# Shaping a minibinder against a proteasome activator domain

A protein surface that mixes greasy side chains, very small residues and scattered charges poses a problem of fit. A binder must cover the nonpolar parts without colliding with them or stranding polar groups away from water. Here an 89-residue helical minibinder faced such a site, formed mostly by helices, on the proteasome activator complex subunit 4 C-terminal domain-containing protein.

Target sequence: MEELPIFFLSDLVKRHAGVLGLSACILSSPYDVPTWMPQLLMDLSAHLNDPQPIEMTVKKTLSNFRRTHHDNWQQHKQQFTDDQLLVLTDLLVSPCYYA

Starting binder: SKESEEKFEKKLEKFKEHFKKAVDKKVKDDEDKEEFLELASKNLKIAIEDDKDPVELALEQDPKGFAESFFKTLLKVLKKIKKEKKKKQ

Structure prediction before any mutation:
Amino acid sequence: MEELPIFFLSDLVKRHAGVLGLSACILSSPYDVPTWMPQLLMDLSAHLNDPQPIEMTVKKTLSNFRRTHHDNWQQHKQQFTDDQLLVLTDLLVSPCYYA
Amino acid sequence: SKESEEKFEKKLEKFKEHFKKAVDKKVKDDEDKEEFLELASKNLKIAIEDDKDPVELALEQDPKGFAESFFKTLLKVLKKIKKEKKKKQ
Repeated sequence: MEELPIFFLSDLVKRHAGVLGLSACILSSPYDVPTWMPQLLMDLSAHLNDPQPIEMTVKKTLSNFRRTHHDNWQQHKQQFTDDQLLVLTDLLVSPCYYA
Repeated sequence: SKESEEKFEKKLEKFKEHFKKAVDKKVKDDEDKEEFLELASKNLKIAIEDDKDPVELALEQDPKGFAESFFKTLLKVLKKIKKEKKKKQ
């Protein structure tokens, strides 16, 4: 069938580049939650339903975040608002668990 | 393989050229440029170490667009990091 237009492919690459940037920043602080991190996690999670390969980048980043922040999660939770915790709890338990 | 790694390194150099051009356009202070480029290199390494395949695919398809979008994302985050460090000083 017809290939996607070149402009659509470029838009997807640019979106993925942004997601990779978010991922890299989140992964750079594996054992703490700096003040900038909760919003980056929200921005990242907004891409969960993006096409591959973006979806995999999001899922892998969330899985790594869960793994490195698990041991002190009760302390880490304090950096997030209740609304942010609702989003993260759903993502960290449901989608990553089955993937 | 050594050949695959060399091809990937050439793609990374092309990305770095485009990224440096984006930095030169938006960041005028030389100390800020050096700090920003160093931090961006670190973050790119983290993304590659996590999963090379999506980075390599993006660089193959549109290295200029990739560099510009990656820059915009990192600029937002690095501005927040710098503000946090200034408050601690």

All structures and changes in binding were predicted by a computational model, and none was measured. Each mutant was compared with the parent, meaning the best design up to that point.

## Ser69Gly

Ser69Gly outperformed the starting design in silico and became the parent. On binder helix 4, serine had rested against target Lys14 and hydrogen-bonded to its backbone. Glycine only grazed target Lys14, Ala17 and Gly18. Binder Glu68 gained a salt bridge to Lys14, while binder Pro54 loosened from target His16. Removing the side chain may have let the helices settle closer, outweighing the lost bond.

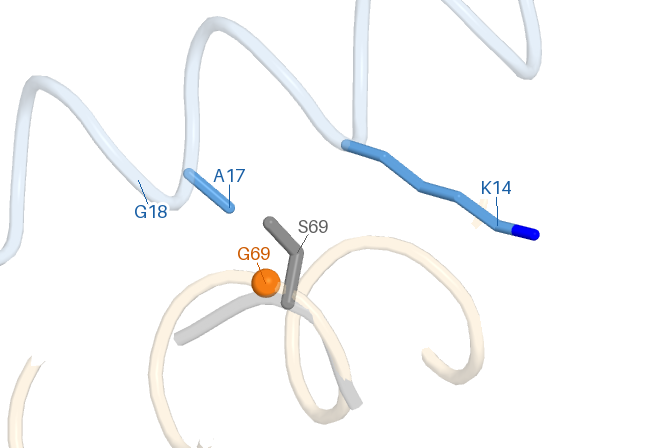
Ser69Gly beside target Lys14, Ala17 and Gly18, with the old side chain gray, the new one orange and target residues blue. These views use one predicted model apiece and draw its polar contacts as dashes; only those that persist from model to model count as bonds in the text.

## Ala58Met/Asp62Gly/Glu68Asp/Val77Ala

This mutant underperformed badly in silico, yielding no reliable binding pose. In the parent, binder Asp62 had hydrogen-bonded to target Ser10, binder Glu68 had paired with target Lys14, and binder Val77 had covered target Cys25 and Leu40. All three were shortened while Ala58 grew, so no single cause could be identified.

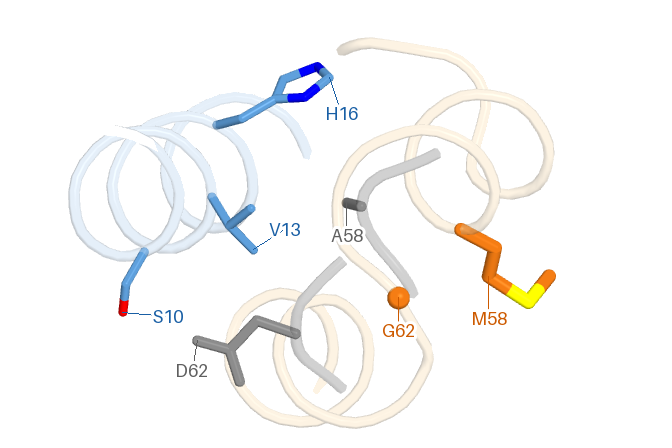
Ala58Met and Asp62Gly laid onto the parent's pose, near target Ser10, Val13 and His16.

## Leu57Arg/Gln61Glu/Phe66His/Lys80Leu

In silico, these swaps underperformed the parent. Binder position 57 let go of target Pro53, position 66 lost target Leu20, and positions 61 and 80 only brushed their former partners, target Val13 and Trp36. A new salt bridge from binder Lys76 to target Asp43 apparently could not repay the thinner packing.

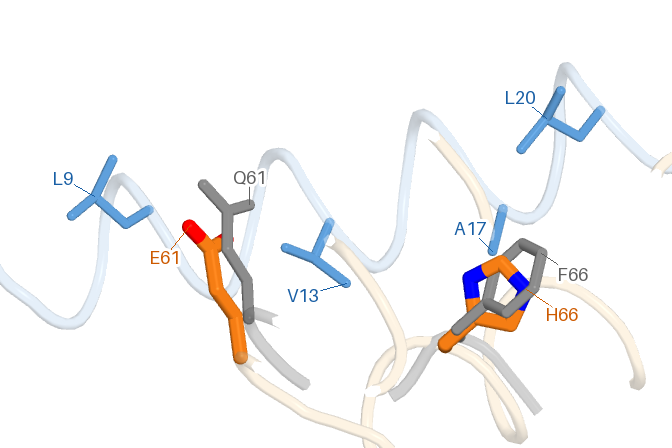
Phe66His and Gln61Glu with target Leu9, Val13, Ala17 and Leu20.

## Lys16Met

Lys16Met also underperformed in silico. Neither side chain, on binder helix 1, made steady contact with the target, so the contacts left this result unexplained.

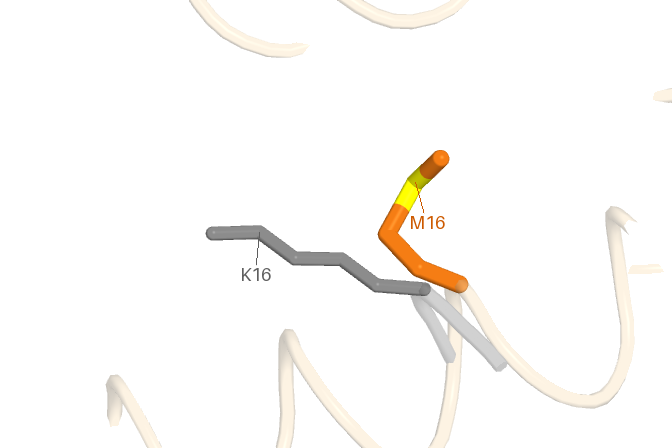
Lys16Met, with no target residue near enough to draw.

## Leu57Ile

The isomeric swap Leu57Ile underperformed the parent in silico. Leucine on binder helix 3 had leaned on target Pro53, a contact isoleucine failed to hold, although binder Phe66 picked up target Val13. Isoleucine branches nearer the backbone, suggesting that shape mattered here as well as greasiness.

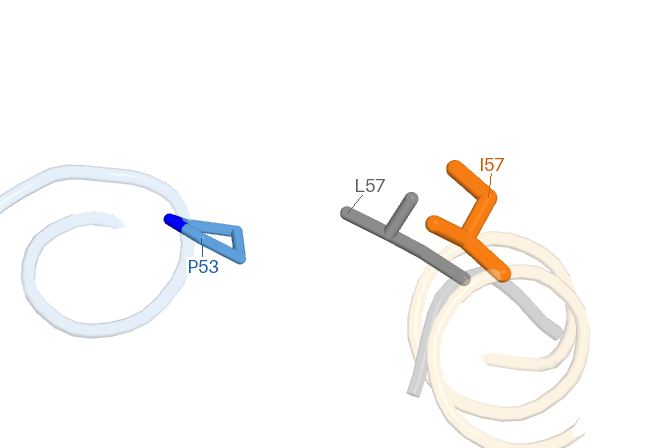
Leu57Ile next to target Pro53.

## Asp62Phe

Asp62Phe underperformed by a wide margin in silico, and the model could not place it with confidence. Aspartate, in the binder loop before helix 4, had hydrogen-bonded to target Ser10 and touched Val13. A phenyl ring cannot make that bond, and may also have disturbed the turn.

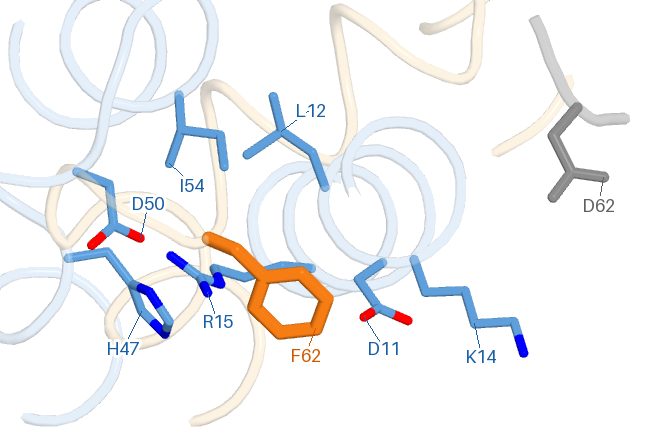
Asp62Phe laid onto the parent's pose, with target residues including Asp11, Leu12, Lys14 and Arg15.

## Gly65Ala

With Gly65Ala, the binder outperformed its parent in silico, and the swap was kept. Glycine on binder helix 4 had scarcely reached target Val13 and Lys14, whereas alanine nestled against both and against Ser10. The added methyl probably filled a small gap, and alanine also favors helix formation.

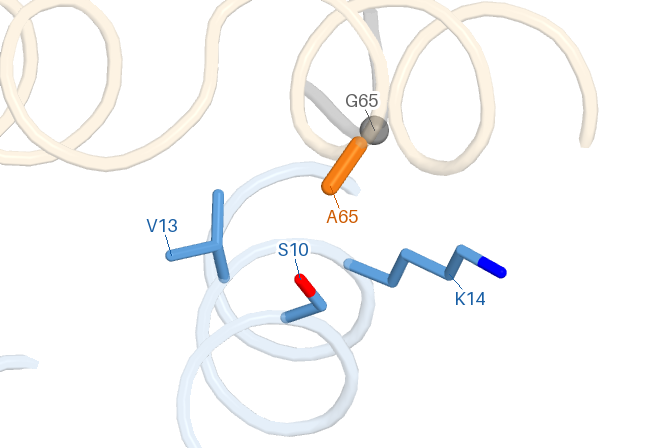
Gly65Ala among target Ser10, Val13 and Lys14.

## Asp62Gln

Asp62Gln underperformed in silico. In this parent, the binder's aspartate touched only target Val13, while glutamine reached Ser10 as well, so lost contact was not the explanation. The short carboxylate may have suited the loop better than either glutamine or phenylalanine.

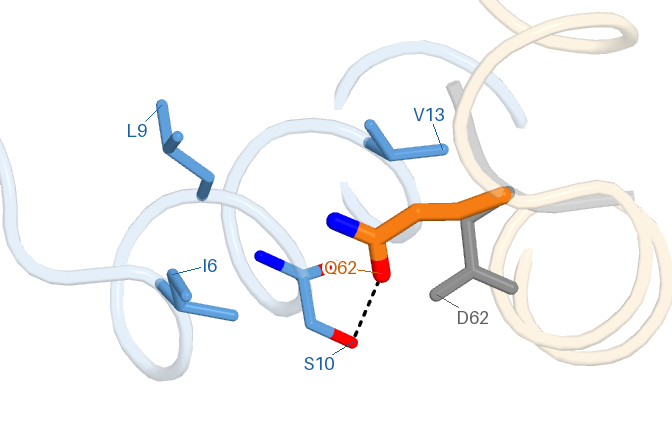
Asp62Gln with target Ile6, Leu9, Ser10 and Val13.

## Glu84Leu

Glu84Leu roughly matched the parent in silico and was not kept. Late in binder helix 4, leucine preserved glutamate's packing against target Thr35 and Trp36 but gave up hydrogen bonds to both. Binder Thr73 also lost its bond to the target Gly18 backbone, and binder Lys80 left Trp36. These interactions were perhaps dispensable, or offset by greasier packing.

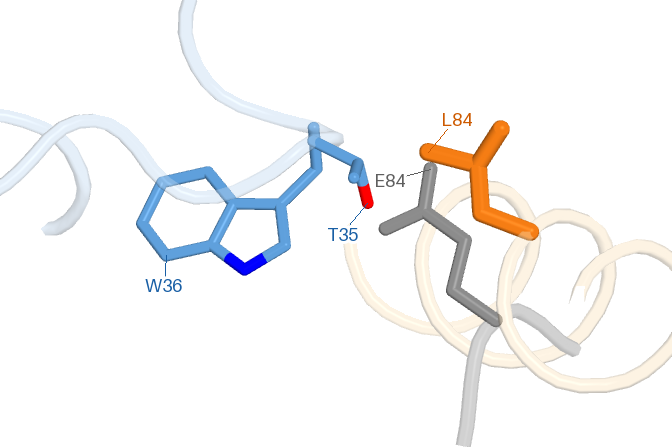
Glu84Leu beside target Thr35 and Trp36.

## Pro54Ile/Glu68Val/Phe70His/Val77Pro

Together, these swaps underperformed severely in silico and left no credible pose. Binder Glu68 had paired with target Lys14, binder Phe70 had covered target Ala17 and Gly21, and binder Val77 had met target Cys25 and Leu40. Proline at 77 could have kinked helix 4, but it was never tested alone.

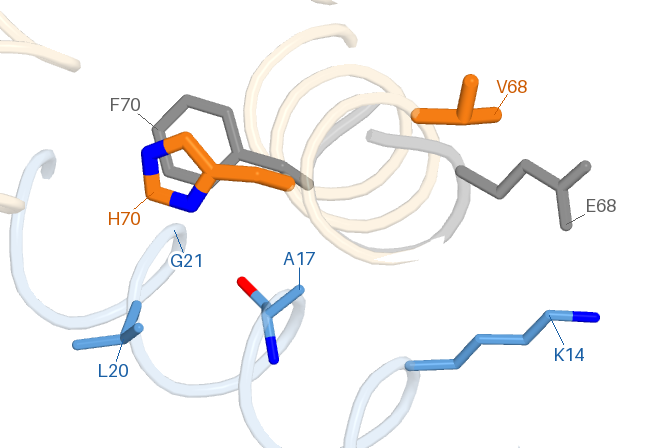
Phe70His and Glu68Val laid onto the parent's pose, near target Lys14, Ala17, Leu20 and Gly21.

## Lys42Arg/Asp51His/Phe66Ala/Lys80Arg

This combination outperformed the parent in silico and replaced it. In a binder loop, His51 traded aspartate's salt bridge to target Lys60 for packing against target Leu20, Thr57 and Lys60, plus a hydrogen bond to Ser23. Binder Arg80 kept target Trp36, added Gln39 and paired with Asp43. Binder Ala66 surrendered the ring's packing on target Ala17 and Leu20, and binder Arg42 made no steady contact. The gains at 51 and 80 plausibly outweighed these and other lost contacts, though no swap was isolated.

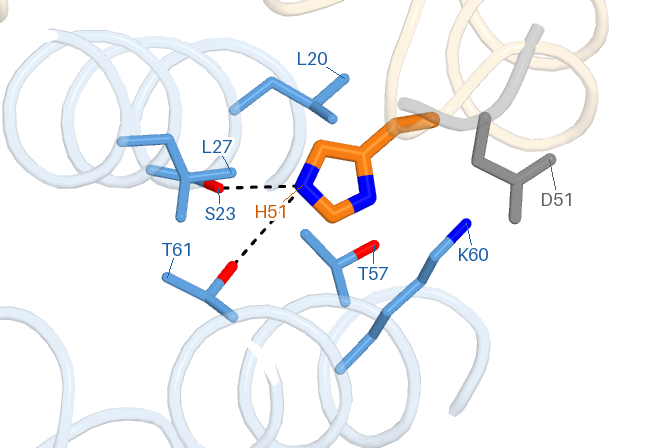
Asp51His with target Leu20, Ser23, Leu27, Thr57, Lys60 and Thr61.

## Ala47Asn/Gln61Asn/Ala66Ile/Arg80Tyr

The mutant underperformed heavily in silico. Binder Asn47 bonded to the target Leu20 backbone, and binder Ile66 pressed against target Val13 and Ala17. However, binder Tyr80 exchanged the salt bridge to target Asp43 for contact with Leu40, and binder positions 61, 62 and 65 loosened around target Ser10 and Val13. Added bulk may have pried that region apart.

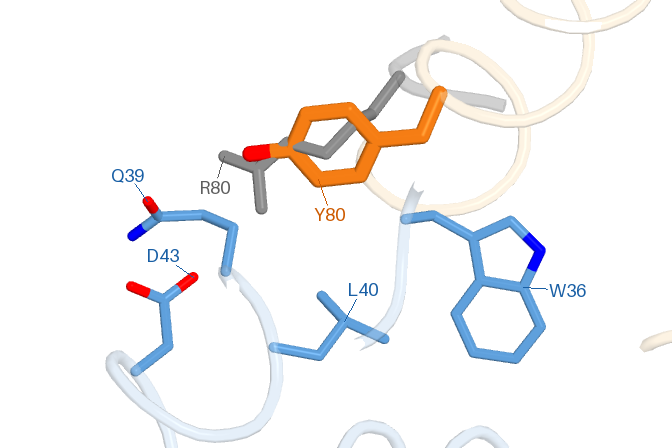
Arg80Tyr with target Trp36, Gln39, Leu40 and Asp43.

## Arg42Pro/Gln61Leu/Pro63Val/Leu74Met

In silico, this set outperformed the parent, and all four swaps were carried forward. Leu61, on binder helix 3, added target Leu9 to glutamine's contact with Val13. Met74, on binder helix 4, extended leucine's coverage from target Gly21 to Cys25. Binder positions 42 and 63 had no steady target contact before or after. Broader nonpolar packing was a plausible explanation, though the credit could not be divided.

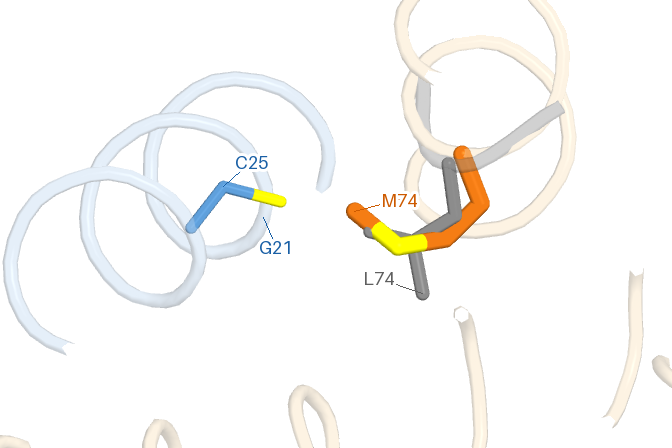
Leu74Met against target Gly21 and Cys25.

## Ala58Met/Ala65Leu/Glu68Asp/Phe70Asn

These swaps greatly underperformed in silico, with no trustworthy pose. Binder Ala65 had fitted against target Ser10, Val13 and Lys14, where leucine may have been too large. Asparagine also replaced the binder's Phe70 ring over target Gly21. Ala58Met and Glu68Asp had appeared in an earlier poor mutant and remained suspects too.

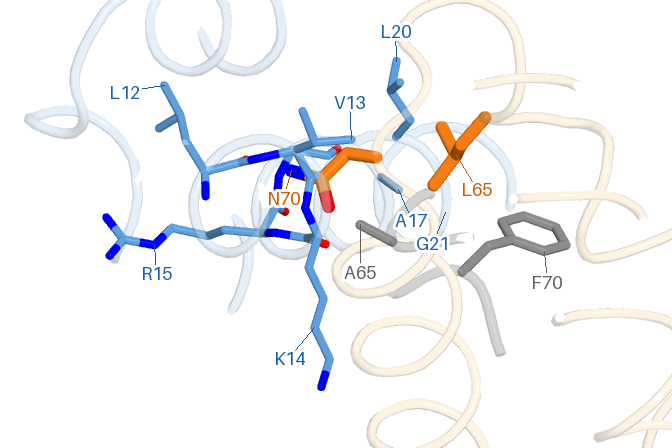
Ala65Leu and Phe70Asn laid onto the parent's pose, with target residues including Val13, Lys14, Ala17 and Gly21.

## Asp50Lys/Leu57Ser/Ala65Val/Gly69Asn

Against the parent, this mutant underperformed sharply in silico. Binder Lys50 kept target Leu27 but brought a positive charge near target Arg67, and binder Ser57 lost target Pro53. Binder Asn69 pressed on target Lys14 and Ala17, while binder Val65 and Asp62 both lost target Ser10. Repulsion, lost packing and crowding could each have contributed.

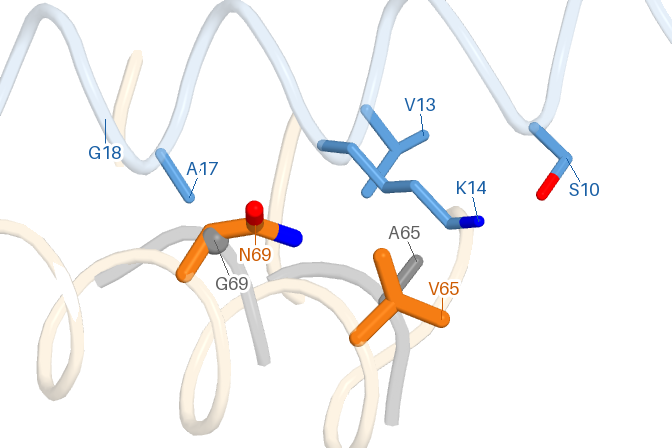
Ala65Val and Gly69Asn facing target Ser10, Val13, Lys14, Ala17 and Gly18.

## Ala66Lys

Ala66Lys alone underperformed drastically in silico, leaving the pose uncertain. Alanine on binder helix 4 had sat lightly against target Val13 and Ala17. Earlier parents had accommodated phenylalanine here, so charge in a nonpolar spot seemed a likelier problem than size alone.

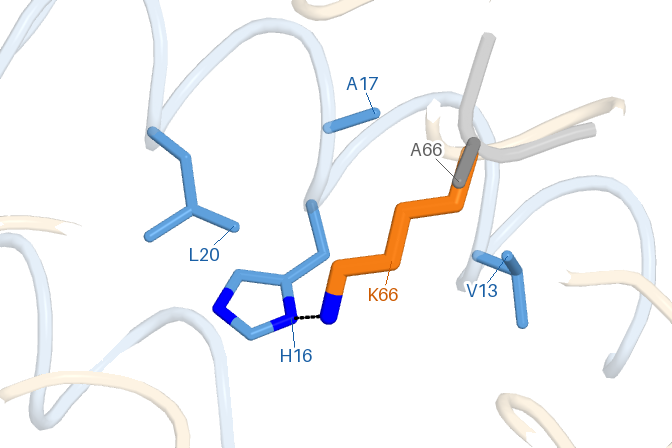
Ala66Lys near target Val13, His16, Ala17 and Leu20.

## The resulting design

The best design overall came from Arg42Pro/Gln61Leu/Pro63Val/Leu74Met, retaining the earlier Ser69Gly, Gly65Ala, Asp51His, Phe66Ala and Lys80Arg. It far outperformed the start in silico, with a confidently predicted interface.

Final binder: SKESEEKFEKKLEKFKEHFKKAVDKKVKDDEDKEEFLELASPNLKIAIEDHKDPVELALELDVKAAAEGFFKTMLKVLKRIKKEKKKKQ

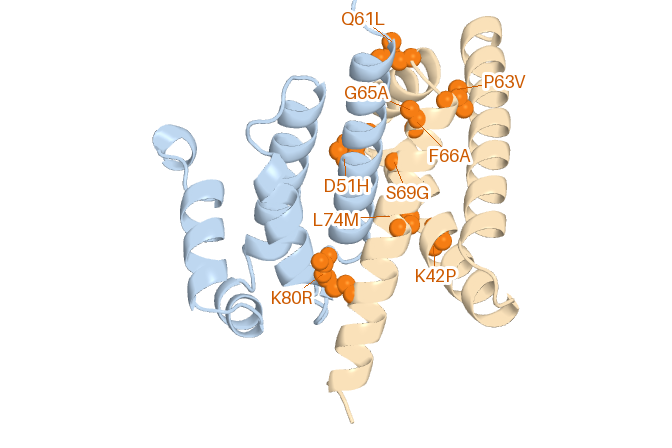
The final complex, with the target pale blue, the binder pale orange and side chains that differ from the start as orange spheres.

## What this target wants

The predictions favored a close fit of binder helix 4 along the target helix running through Ser10, Val13, Ala17 and Gly21. Single swaps supported alanine at binder position 65, glycine at 69, aspartate at 62 and leucine at 57, opposite target Pro53.

With less certainty, the model favored nonpolar binder residues at 61 for target Leu9 and Val13, at 70 and 74 over Gly21, and at 77 for Cys25 and Leu40. Binder His51 supplied packing and a hydrogen bond near target Leu20 and Ser23, while binder Arg80 and Ile81 covered target Trp36 and binder Lys76 paired with target Asp43. Position 84 accepted glutamate or leucine.

The predictions argued against lysine at binder position 66 and against replacing Asp62 or Leu57. Mixed mutants also cautioned against anything larger than alanine at 65, polar residues at 70, proline at 77 and positive charge facing target Arg67.